# Designing a minibinder for a Flavobacterium DsrE family protein

The target, a DsrE family protein from an unclassified Flavobacterium: MKNILLLSVFLMLVNPVKAQEKETAHRVVFQMTSAEIAEQKGLLNNIDNLIKLWKDDVTIHVVIHGPGIALVLAEKTTFKADLTRLIDSGVVFKVCENTLKQKGIDKKAIRNNMQFVPSGIAEIILKQEQGWSYIKSNF

The starting binder, 69 residues long: DLLDGTNVTLEELEAASERAEAFIRANAGEGSRRELIRAARRFYVRASAELSRHGTVRLSPTYRRMLAQ

Backbone model:
């Protein structure tokens, strides 16, 4: 665990009100709706390029809904290693529960370390209202 | 590991993560800043995934006390 995690938790004790509220300079939400391997690869490449460019100055969330669910199916995804690496880098993947219901997919079929949100479209709207940049991933 | 009795929302967890990153940026030394931010992000990813999948999250007593403030 733990030393790094404990340090992060401890640091939140120090001064929550006086922290210089300097958010990361860039906050981006990607929308992934495609089952096409090339478009899924394009998303992952774009994320890698932003991490290379901005390092820890970018916060990246990915909202997955519709046919995009294929990217995060634990046994079927082509991109297991890439996803593990991006999750370890702090990329947040968000899976639309309405898509799961519509397709009859149990949450157990979704790989670990995914957030679930009630509606992918609603999550994207909320992030844009909070000032996040939005990118639709089609290539 | 910890109890499933935590009353943390996803919104509260995200806000706490943002505050942790802001604090690290303001206070961490040059050689440790990036790794500390990555660790805070990894924690958020795992905790939020657990919370959203199961309705509860395993938090240490220390972290729960911090969220309650």
């Amino acid at each position: 665990m733990k030393n790094i995690l404990l340090l992060s938790v401890f640091l939140m004790l120090v001064n929550p009100v006086k922290a210089q509220e300097k958010e990361t300079a860039h906050r981006v939400v990607f929308q992934m709706t495609s089952a096409e391997i090339a478009e899924q690869k394009g998303l992952l490449n774009n994320i890698d390029n932003l991490i290379k460019l901005w390092k820890d100055d970018v916060t990246i969330h990915v909202v997955i809904h519709g046919p995009g669910i294929a990217l995060v199916l634990a046994e079927k995804t082509t991109f297991k290693a890439d996803l593990t690496r991006l999750i370890d880098s702090g990329v947040v993947f968000k899976v639309c529960e309405n898509t799961l219901k519509q397709k009859g997919i149990d949450k157990k079929a979704i790989r670990n370390n995914m957030q679930f949100v009630p509606s992918g479209i609603a999550e994207i709207i909320l992030k844009q209202e909070q000032g996040w940049s939005y990118i639709k991933s089609n290539f | 590991d910890l109890l499933d009795g935590t009353n943390v929302t996803l919104e509260e967890l995200e806000a706490a993560s943002e505050r942790a990153e802001a604090f690290i940026r303001a206070n961490a030394g040059e050689g440790s800043r990036r790794e500390l931010i990555r660790a805070a992000r990894r924690f958020y990813v795992r905790a939020s995934a657990e919370l959203s999948r199961h309705g509860t999250v395993r938090l240490s007593p220390t972290y729960r006390r911090m969220l309650a403030q």

The binder's second helix runs from the target's K55–D57 loop, past D88, G90 and V92, to N113–F116. Its first helix reaches the target's D56, D57, Q115 and K127, and all three helices touch the greasy N-terminal stretch of the target.

All structures here are models, and the binding effects estimated from them have not been checked by experiment. Each mutant is built from, and compared with, the best design so far, called the incumbent.

## I24E and A39S

What comes of making these two binder positions more polar?

Predicted binding is weaker. Position 24 has no lasting target contact either way, while S39 rests on the target's L5 where alanine met I4. The binder's R25 loses its salt bridge to D56, and its E14 nears the like-charged E123. Poorer charge pairing may contribute, but neither change can be singled out.

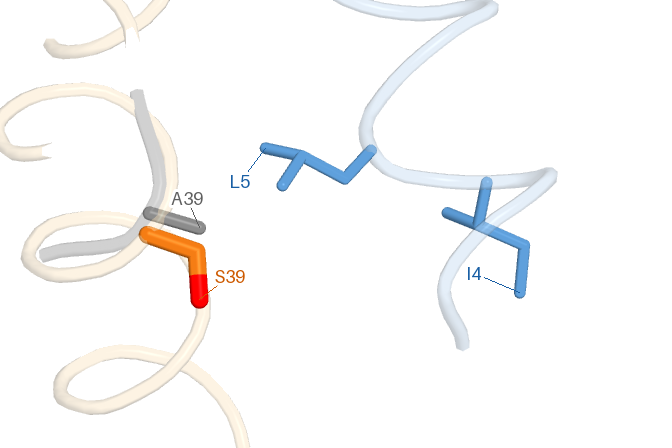
A39S near I4 and L5, with the old side chain gray, the new one orange and target residues blue. Only one of the repeated predictions is pictured each time, with dashes for its possible hydrogen bonds; the text counts only contacts that most of the models share.

## R34E and V45M

How do a charge reversal and a longer side chain fare in helix 2?

The pair is predicted to destabilize the complex greatly, and no reliable binding mode emerges. R34 lay against the target's K55, and V45 against G90 and V92. Glutamate may be repelled by nearby D56, or methionine may crowd a close fit.

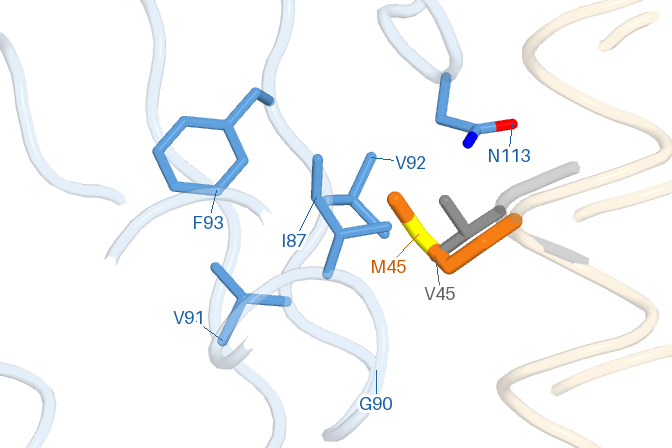
V45M laid onto the earlier pose, near the target's G90, V92 and N113.

## A16G, R34E, I37L and A49I

What happens when the same reversal comes with three uncharged replacements?

The mutant comes out far behind in the prediction, with its placement uncertain. A16 had no steady contact, I37 touched the target's D56, and A49 sat against N113 and M114. Branched isoleucine may not fit alanine's space, though R34E is again a suspect and glycine can loosen a helix.

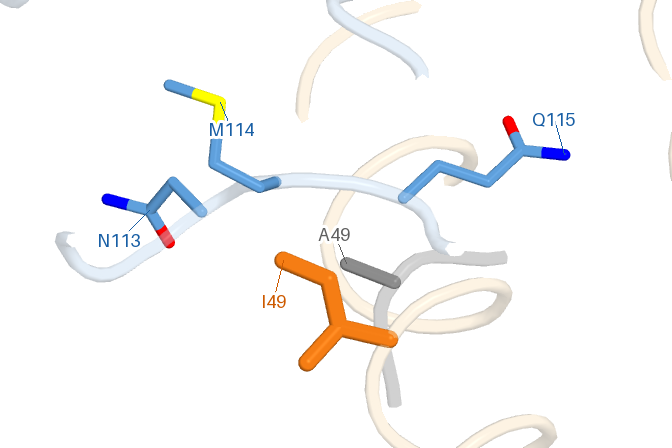
A49I beside the target's N113, M114 and Q115.

## S32E

Does a glutamate early in helix 2 matter?

It is predicted to be harmless, with no clear gain. Serine had no lasting partner, whereas glutamate touches the target's M1 in a shifted pose. A contact with the very tip of the chain apparently adds little.

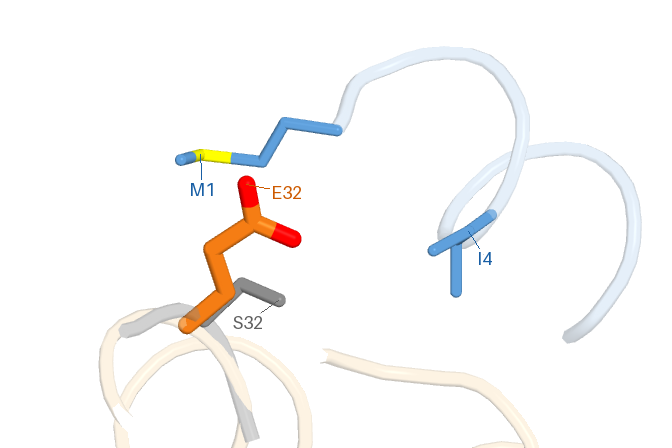
S32E near the target's M1 and I4.

## V45A and M66F

What follows from shrinking one hydrophobic residue and making another aromatic?

Predicted binding is much weaker. A45 still meets the target's G90 but no longer reaches V92. In helix 3, F66 lies against N3 where methionine covered M12 and L13, and the binder shifts. Either loss of hydrophobic contact could be responsible.

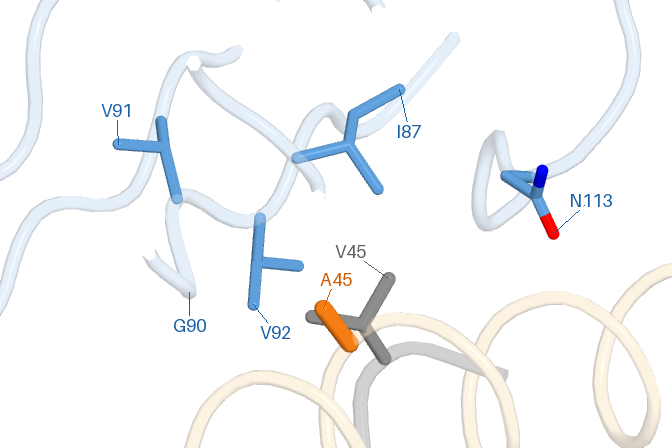
V45A facing the target's G90 and V92.

## F43A

What does removing this ring from helix 2 do?

The change is predicted to stabilize the complex, and the mutant becomes the incumbent. Neither side chain steadily touches the target. The binder resettles: R34 gains contact with D56 and the S52 backbone hydrogen-bonds to K107, while the packing of R41 on D56 and of S52 on Q115 is lost. The effect seems indirect, and these contacts do not clearly explain it.

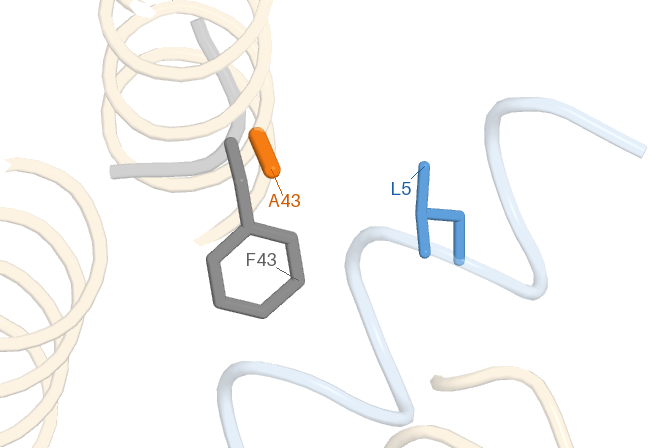
F43A, shown with the target's L5.

## R41Y

Can tyrosine stand in for this helix 2 arginine?

The swap is predicted to be very harmful, leaving no dependable model of the complex. R41 hydrogen-bonded to the target's T59 and to the backbone of D56 and V58, and lay against G90. Arginine's flexible reach and multiple donors probably suit this polar patch in a way that a rigid ring with one hydroxyl cannot.

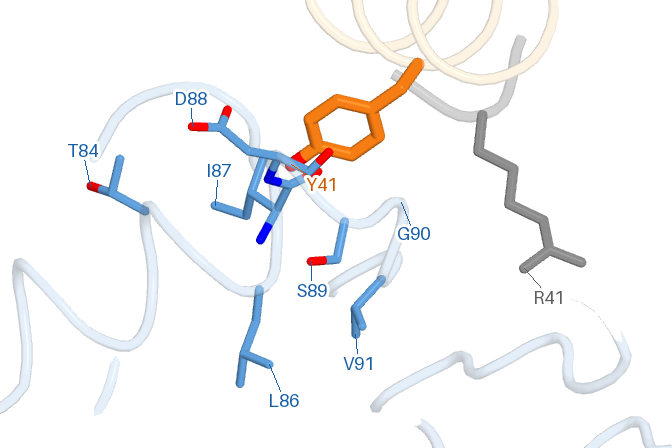
R41Y laid onto the earlier pose, near the target's I87, D88, S89 and G90.

## F23M, R33Y, Y44N and Y63S

How does the binder respond to losing three rings and gaining one?

It falls far behind in the prediction and cannot be placed with confidence. In the incumbent, F23 and Y63 have no steady target contact, and R33 only grazes D56. Y44, however, covers V92 and hydrogen-bonds to Q115. The much shorter asparagine is unlikely to do both, making it a plausible but unproven cause.

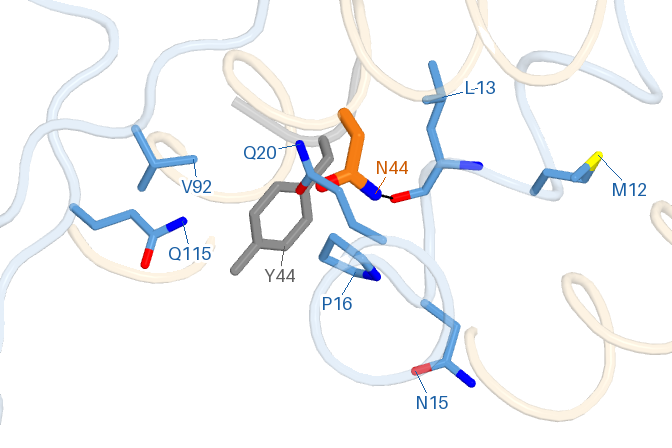
Y44N with the target's V92 and Q115.

## E14W and I24L

What if helix 1 takes a tryptophan and a leucine?

Predicted binding is about the same, and the incumbent stays. E14's salt bridge to the target's K127 gives way to tryptophan resting on T59, H61 and W132 in a shifted pose, while L24 just brushes S8. The new packing may offset the lost charge pair.

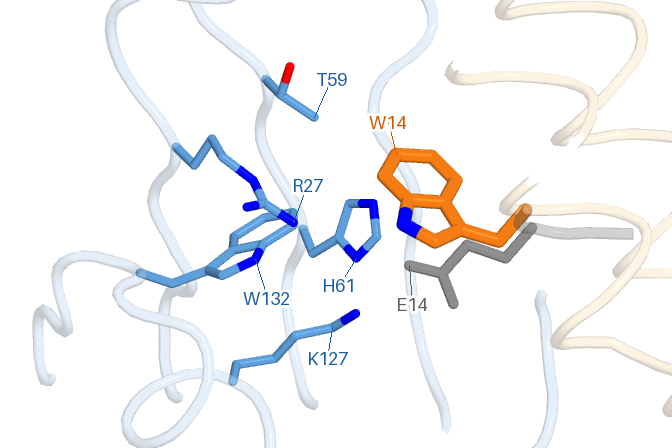
E14W among the target's T59, H61, K127 and W132.

## R25Y, L36I, V45I and A49Q

Where does this set, with added bulk at 45 and 49, leave the design?

These changes are predicted to destabilize the complex severely, and no trustworthy pose remains. R25 had hydrogen-bonded to the target's D56 backbone, while L36 had no regular partner. V45 and A49 sat against G90 and N113–M114, respectively, where larger groups could push the helix away, though their share of the loss is unknown.

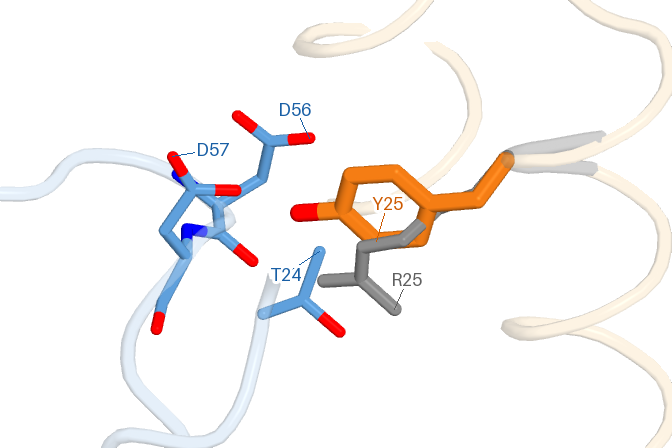
R25Y laid onto the earlier pose, beside the target's T24, D56 and D57.

## E14D, R34K, I37Y and Y63F

How do three conservative swaps and a new tyrosine turn out?

Predicted binding is far weaker. The shorter D14 loses the salt bridge to the target's K127, and K34 only skims D56 where arginine lay against both K55 and D56. Y37 keeps contact with D56, and position 63 remains unengaged. As the binder shifts, R25 loses its hydrogen bond to the D56 backbone and R41 its bond to T59. Keeping a charge evidently does not guarantee keeping its contacts.

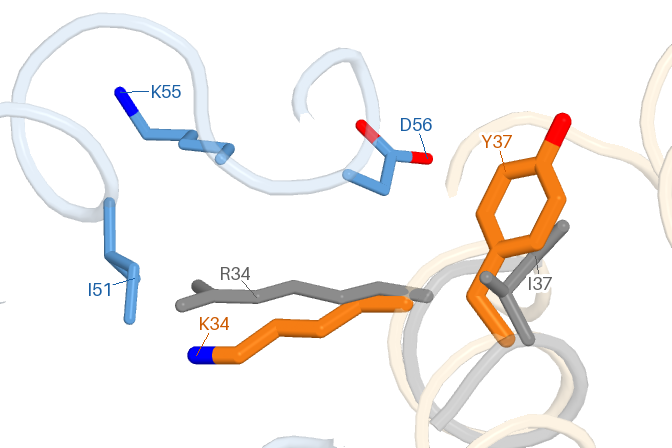
R34K and I37Y near the target's I51, K55 and D56.

## L10T, E21W, R42Y and S52L

What is the effect of these changes across the first two helices?

Together they are predicted to be very harmful, with no convincing docked arrangement. L10 had touched the target's Q115, R42 and S52 had hydrogen-bonded to the backbones of D88 and F116, respectively, and E21 had no steady contact. Leucine cannot supply serine's hydroxyl, nor tyrosine arginine's charge beside D88, so several causes are possible.

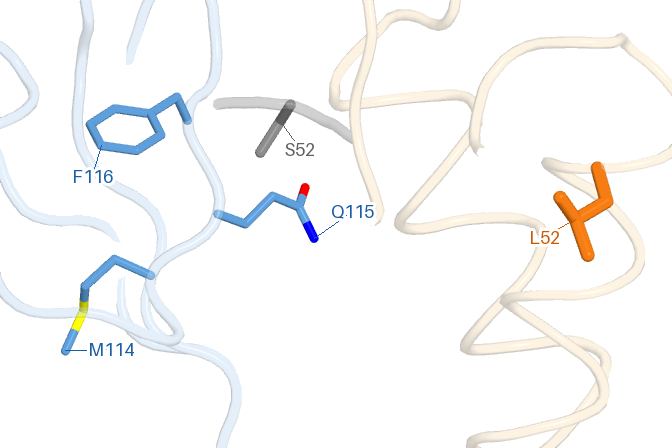
S52L laid onto the earlier pose, against the target's M114, Q115 and F116.

## E14K, R34N, R42F and V45L

What happens when three charged positions change along with V45?

The mutant lands far behind in the prediction, its binding mode unresolved. Lysine puts a like charge where E14 paired with the target's K127, and phenylalanine cannot repeat R42's hydrogen bond to the D88 backbone. Asparagine may fall short of K55 and D56, and leucine may crowd G90. None of these effects is isolated.

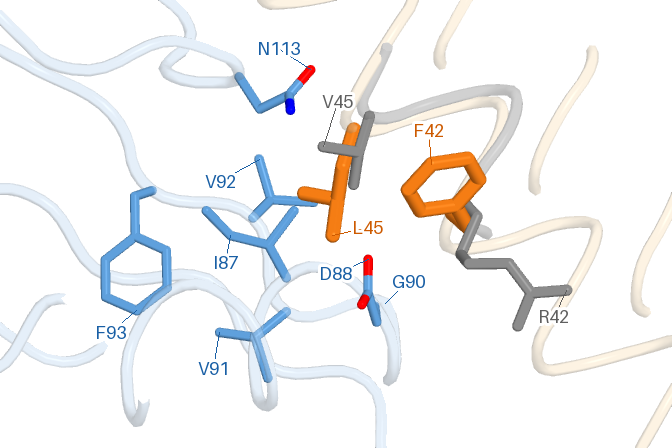
R42F and V45L laid onto the earlier pose, near the target's D88, G90 and V92.

## R19A

Does trimming this helix 1 arginine make a difference?

Predicted binding is essentially unchanged, so the incumbent stays. Neither residue holds a target contact. The pose moves, with the binder's S52 trading its backbone bond to K107 for contact with Q115, to no evident net effect.

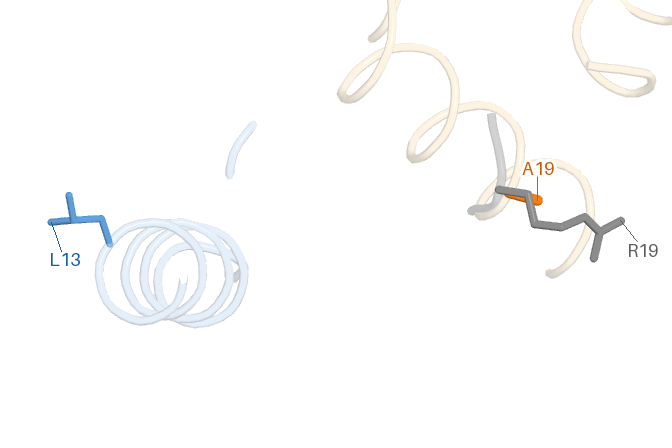
R19A, shown with the target's L13.

## R25K and R46H

How do lysine and histidine compare with these two arginines?

The mutant comes out ahead in the prediction and becomes the incumbent. K25 hydrogen-bonds to the target's T24 instead of the D56 backbone. H46 rests against N113 and hydrogen-bonds to it, where arginine hardly reached it. Both new contacts could contribute, perhaps outweighing the packing that R41 loses on G90 and S52 on F116 as the binder moves.

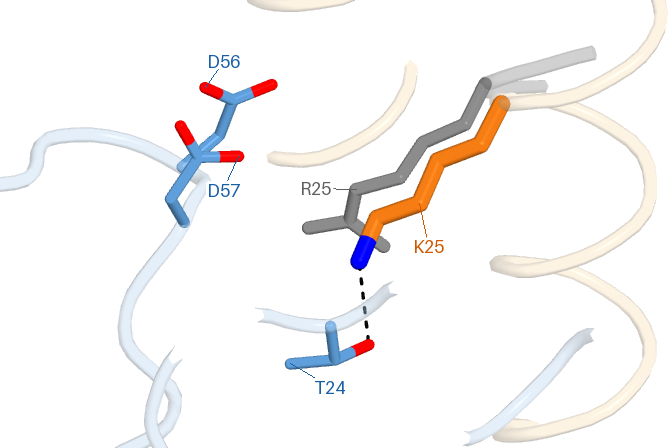
R25K near the target's T24, D56 and D57.

## K25R

What if arginine returns to position 25 while H46 stays?

The reversal is predicted to be harmful and is dropped. R25 leaves the target's T24, regains the D56 backbone and forms a salt bridge with D57, but the binder's H46 loses its hold on N113. Lysine is thus favored in this background, perhaps because the two positions are coupled through the binder's placement.

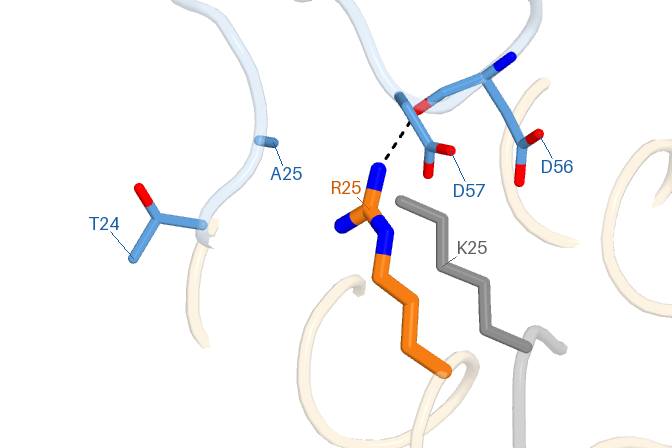
K25R with the target's T24, A25, D56 and D57.

## K25R, A40L, H46E and H54N

How does the same reversal fare alongside three changes in helix 2?

Predicted binding is stronger, and all four changes are carried forward. R25 gives up the target's T24 for the D56 backbone and salt bridges to D56 and D57. E46 only brushes N113, and positions 40 and 54 make no steady contact before or after. The binder's R42 gains contact with I87 and a salt bridge to D88, and S52 again rests on F116. Better charge pairing may help, but since K25R alone was unfavorable, its companions appear to matter.

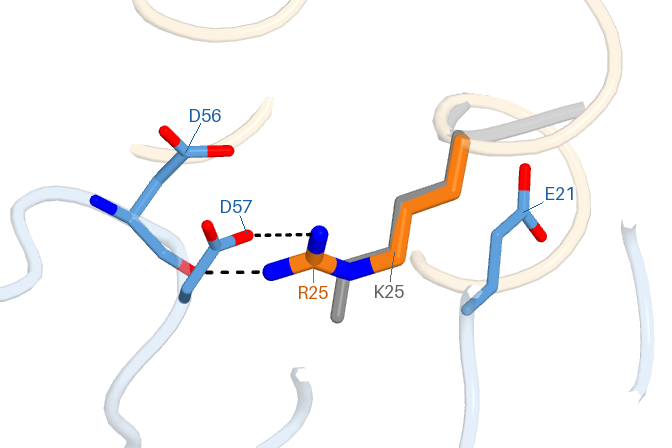
K25R near the target's E21, D56 and D57, with the old binder laid onto the new pose.

## R34M

What does an uncharged side chain of similar reach do here?

It is predicted to be harmless but no better, and arginine is kept. Methionine lies against the target's K55 and D56 just as arginine did, suggesting that this position works through a long side chain more than through positive charge.

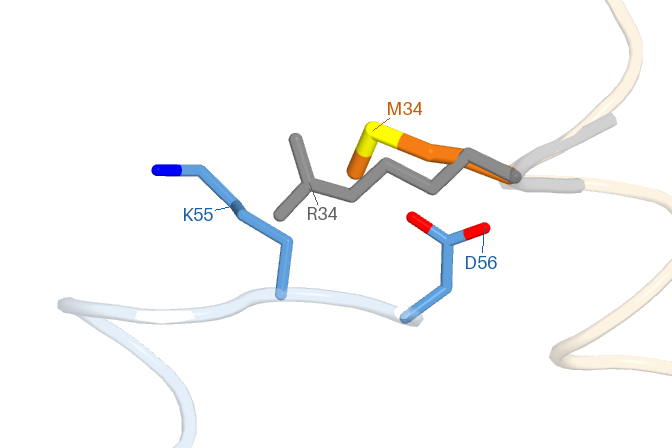
R34M against the target's K55 and D56.

## S52V

Can valine take serine's place late in helix 2?

The change is predicted to destabilize the complex sharply. Valine still touches the target's F116 but loses the hydrogen bond to its backbone and the contact with Q115. The binder shifts, L10 leaving Q115 and R33 losing a salt bridge to D56, and new helix 3 contacts with P118 and L126 do not compensate. Serine's small size and hydroxyl probably help seat the helix.

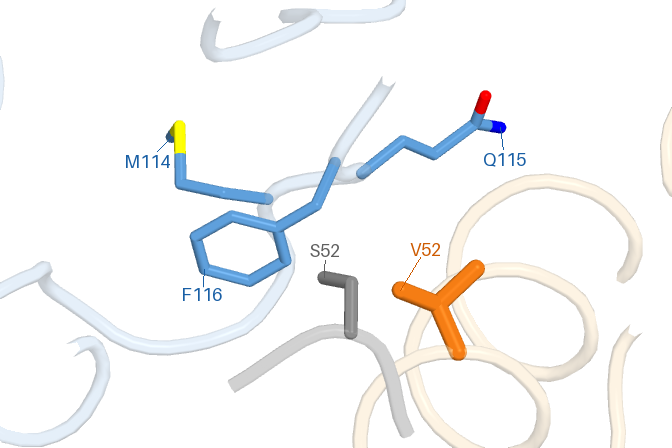
S52V beside the target's M114, Q115 and F116.

## The resulting design

The best design overall carries A40L, F43A, R46E and H54N, with R25 restored. Its interface is modelled with confidence, and its predicted binding is far stronger than that of the start.

Its sequence: DLLDGTNVTLEELEAASERAEAFIRANAGEGSRRELIRALRRAYVEASAELSRNGTVRLSPTYRRMLAQ

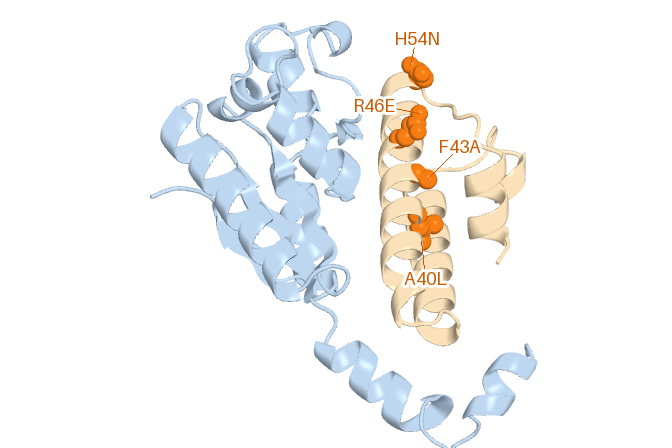
The final complex, with the target pale blue, the binder pale orange and side chains that differ from the start as orange spheres.

## What this target wants from a binder

The predictions favor an interface carried by helix 2. The clearest preferences, each from a single change, are for arginine over tyrosine at binder position 41, bonding to the target's D56, V58 and T59, and for serine over valine at 52, bonding to the F116 backbone.

In the final model, the binder's R25, R33 and R42 pair with the acidic D56, D57 and D88, although the preference at 25 depends on context. Y44 and S48 hydrogen-bond to Q115, and R53 to the backbone of K107 and I110. Position 34 accepts long arginine or methionine, and 14 seems to accept glutamate or tryptophan.

Compact V45 and A49 look safest: every mutant altering either fared much worse in the prediction, though always alongside other changes. The same caution applies to glutamate at 34 and aromatic rings at 42. The predictions favor leaving the central contacts intact and varying their neighbors, since the four retained changes all lie where the final binder makes little or no contact with the target.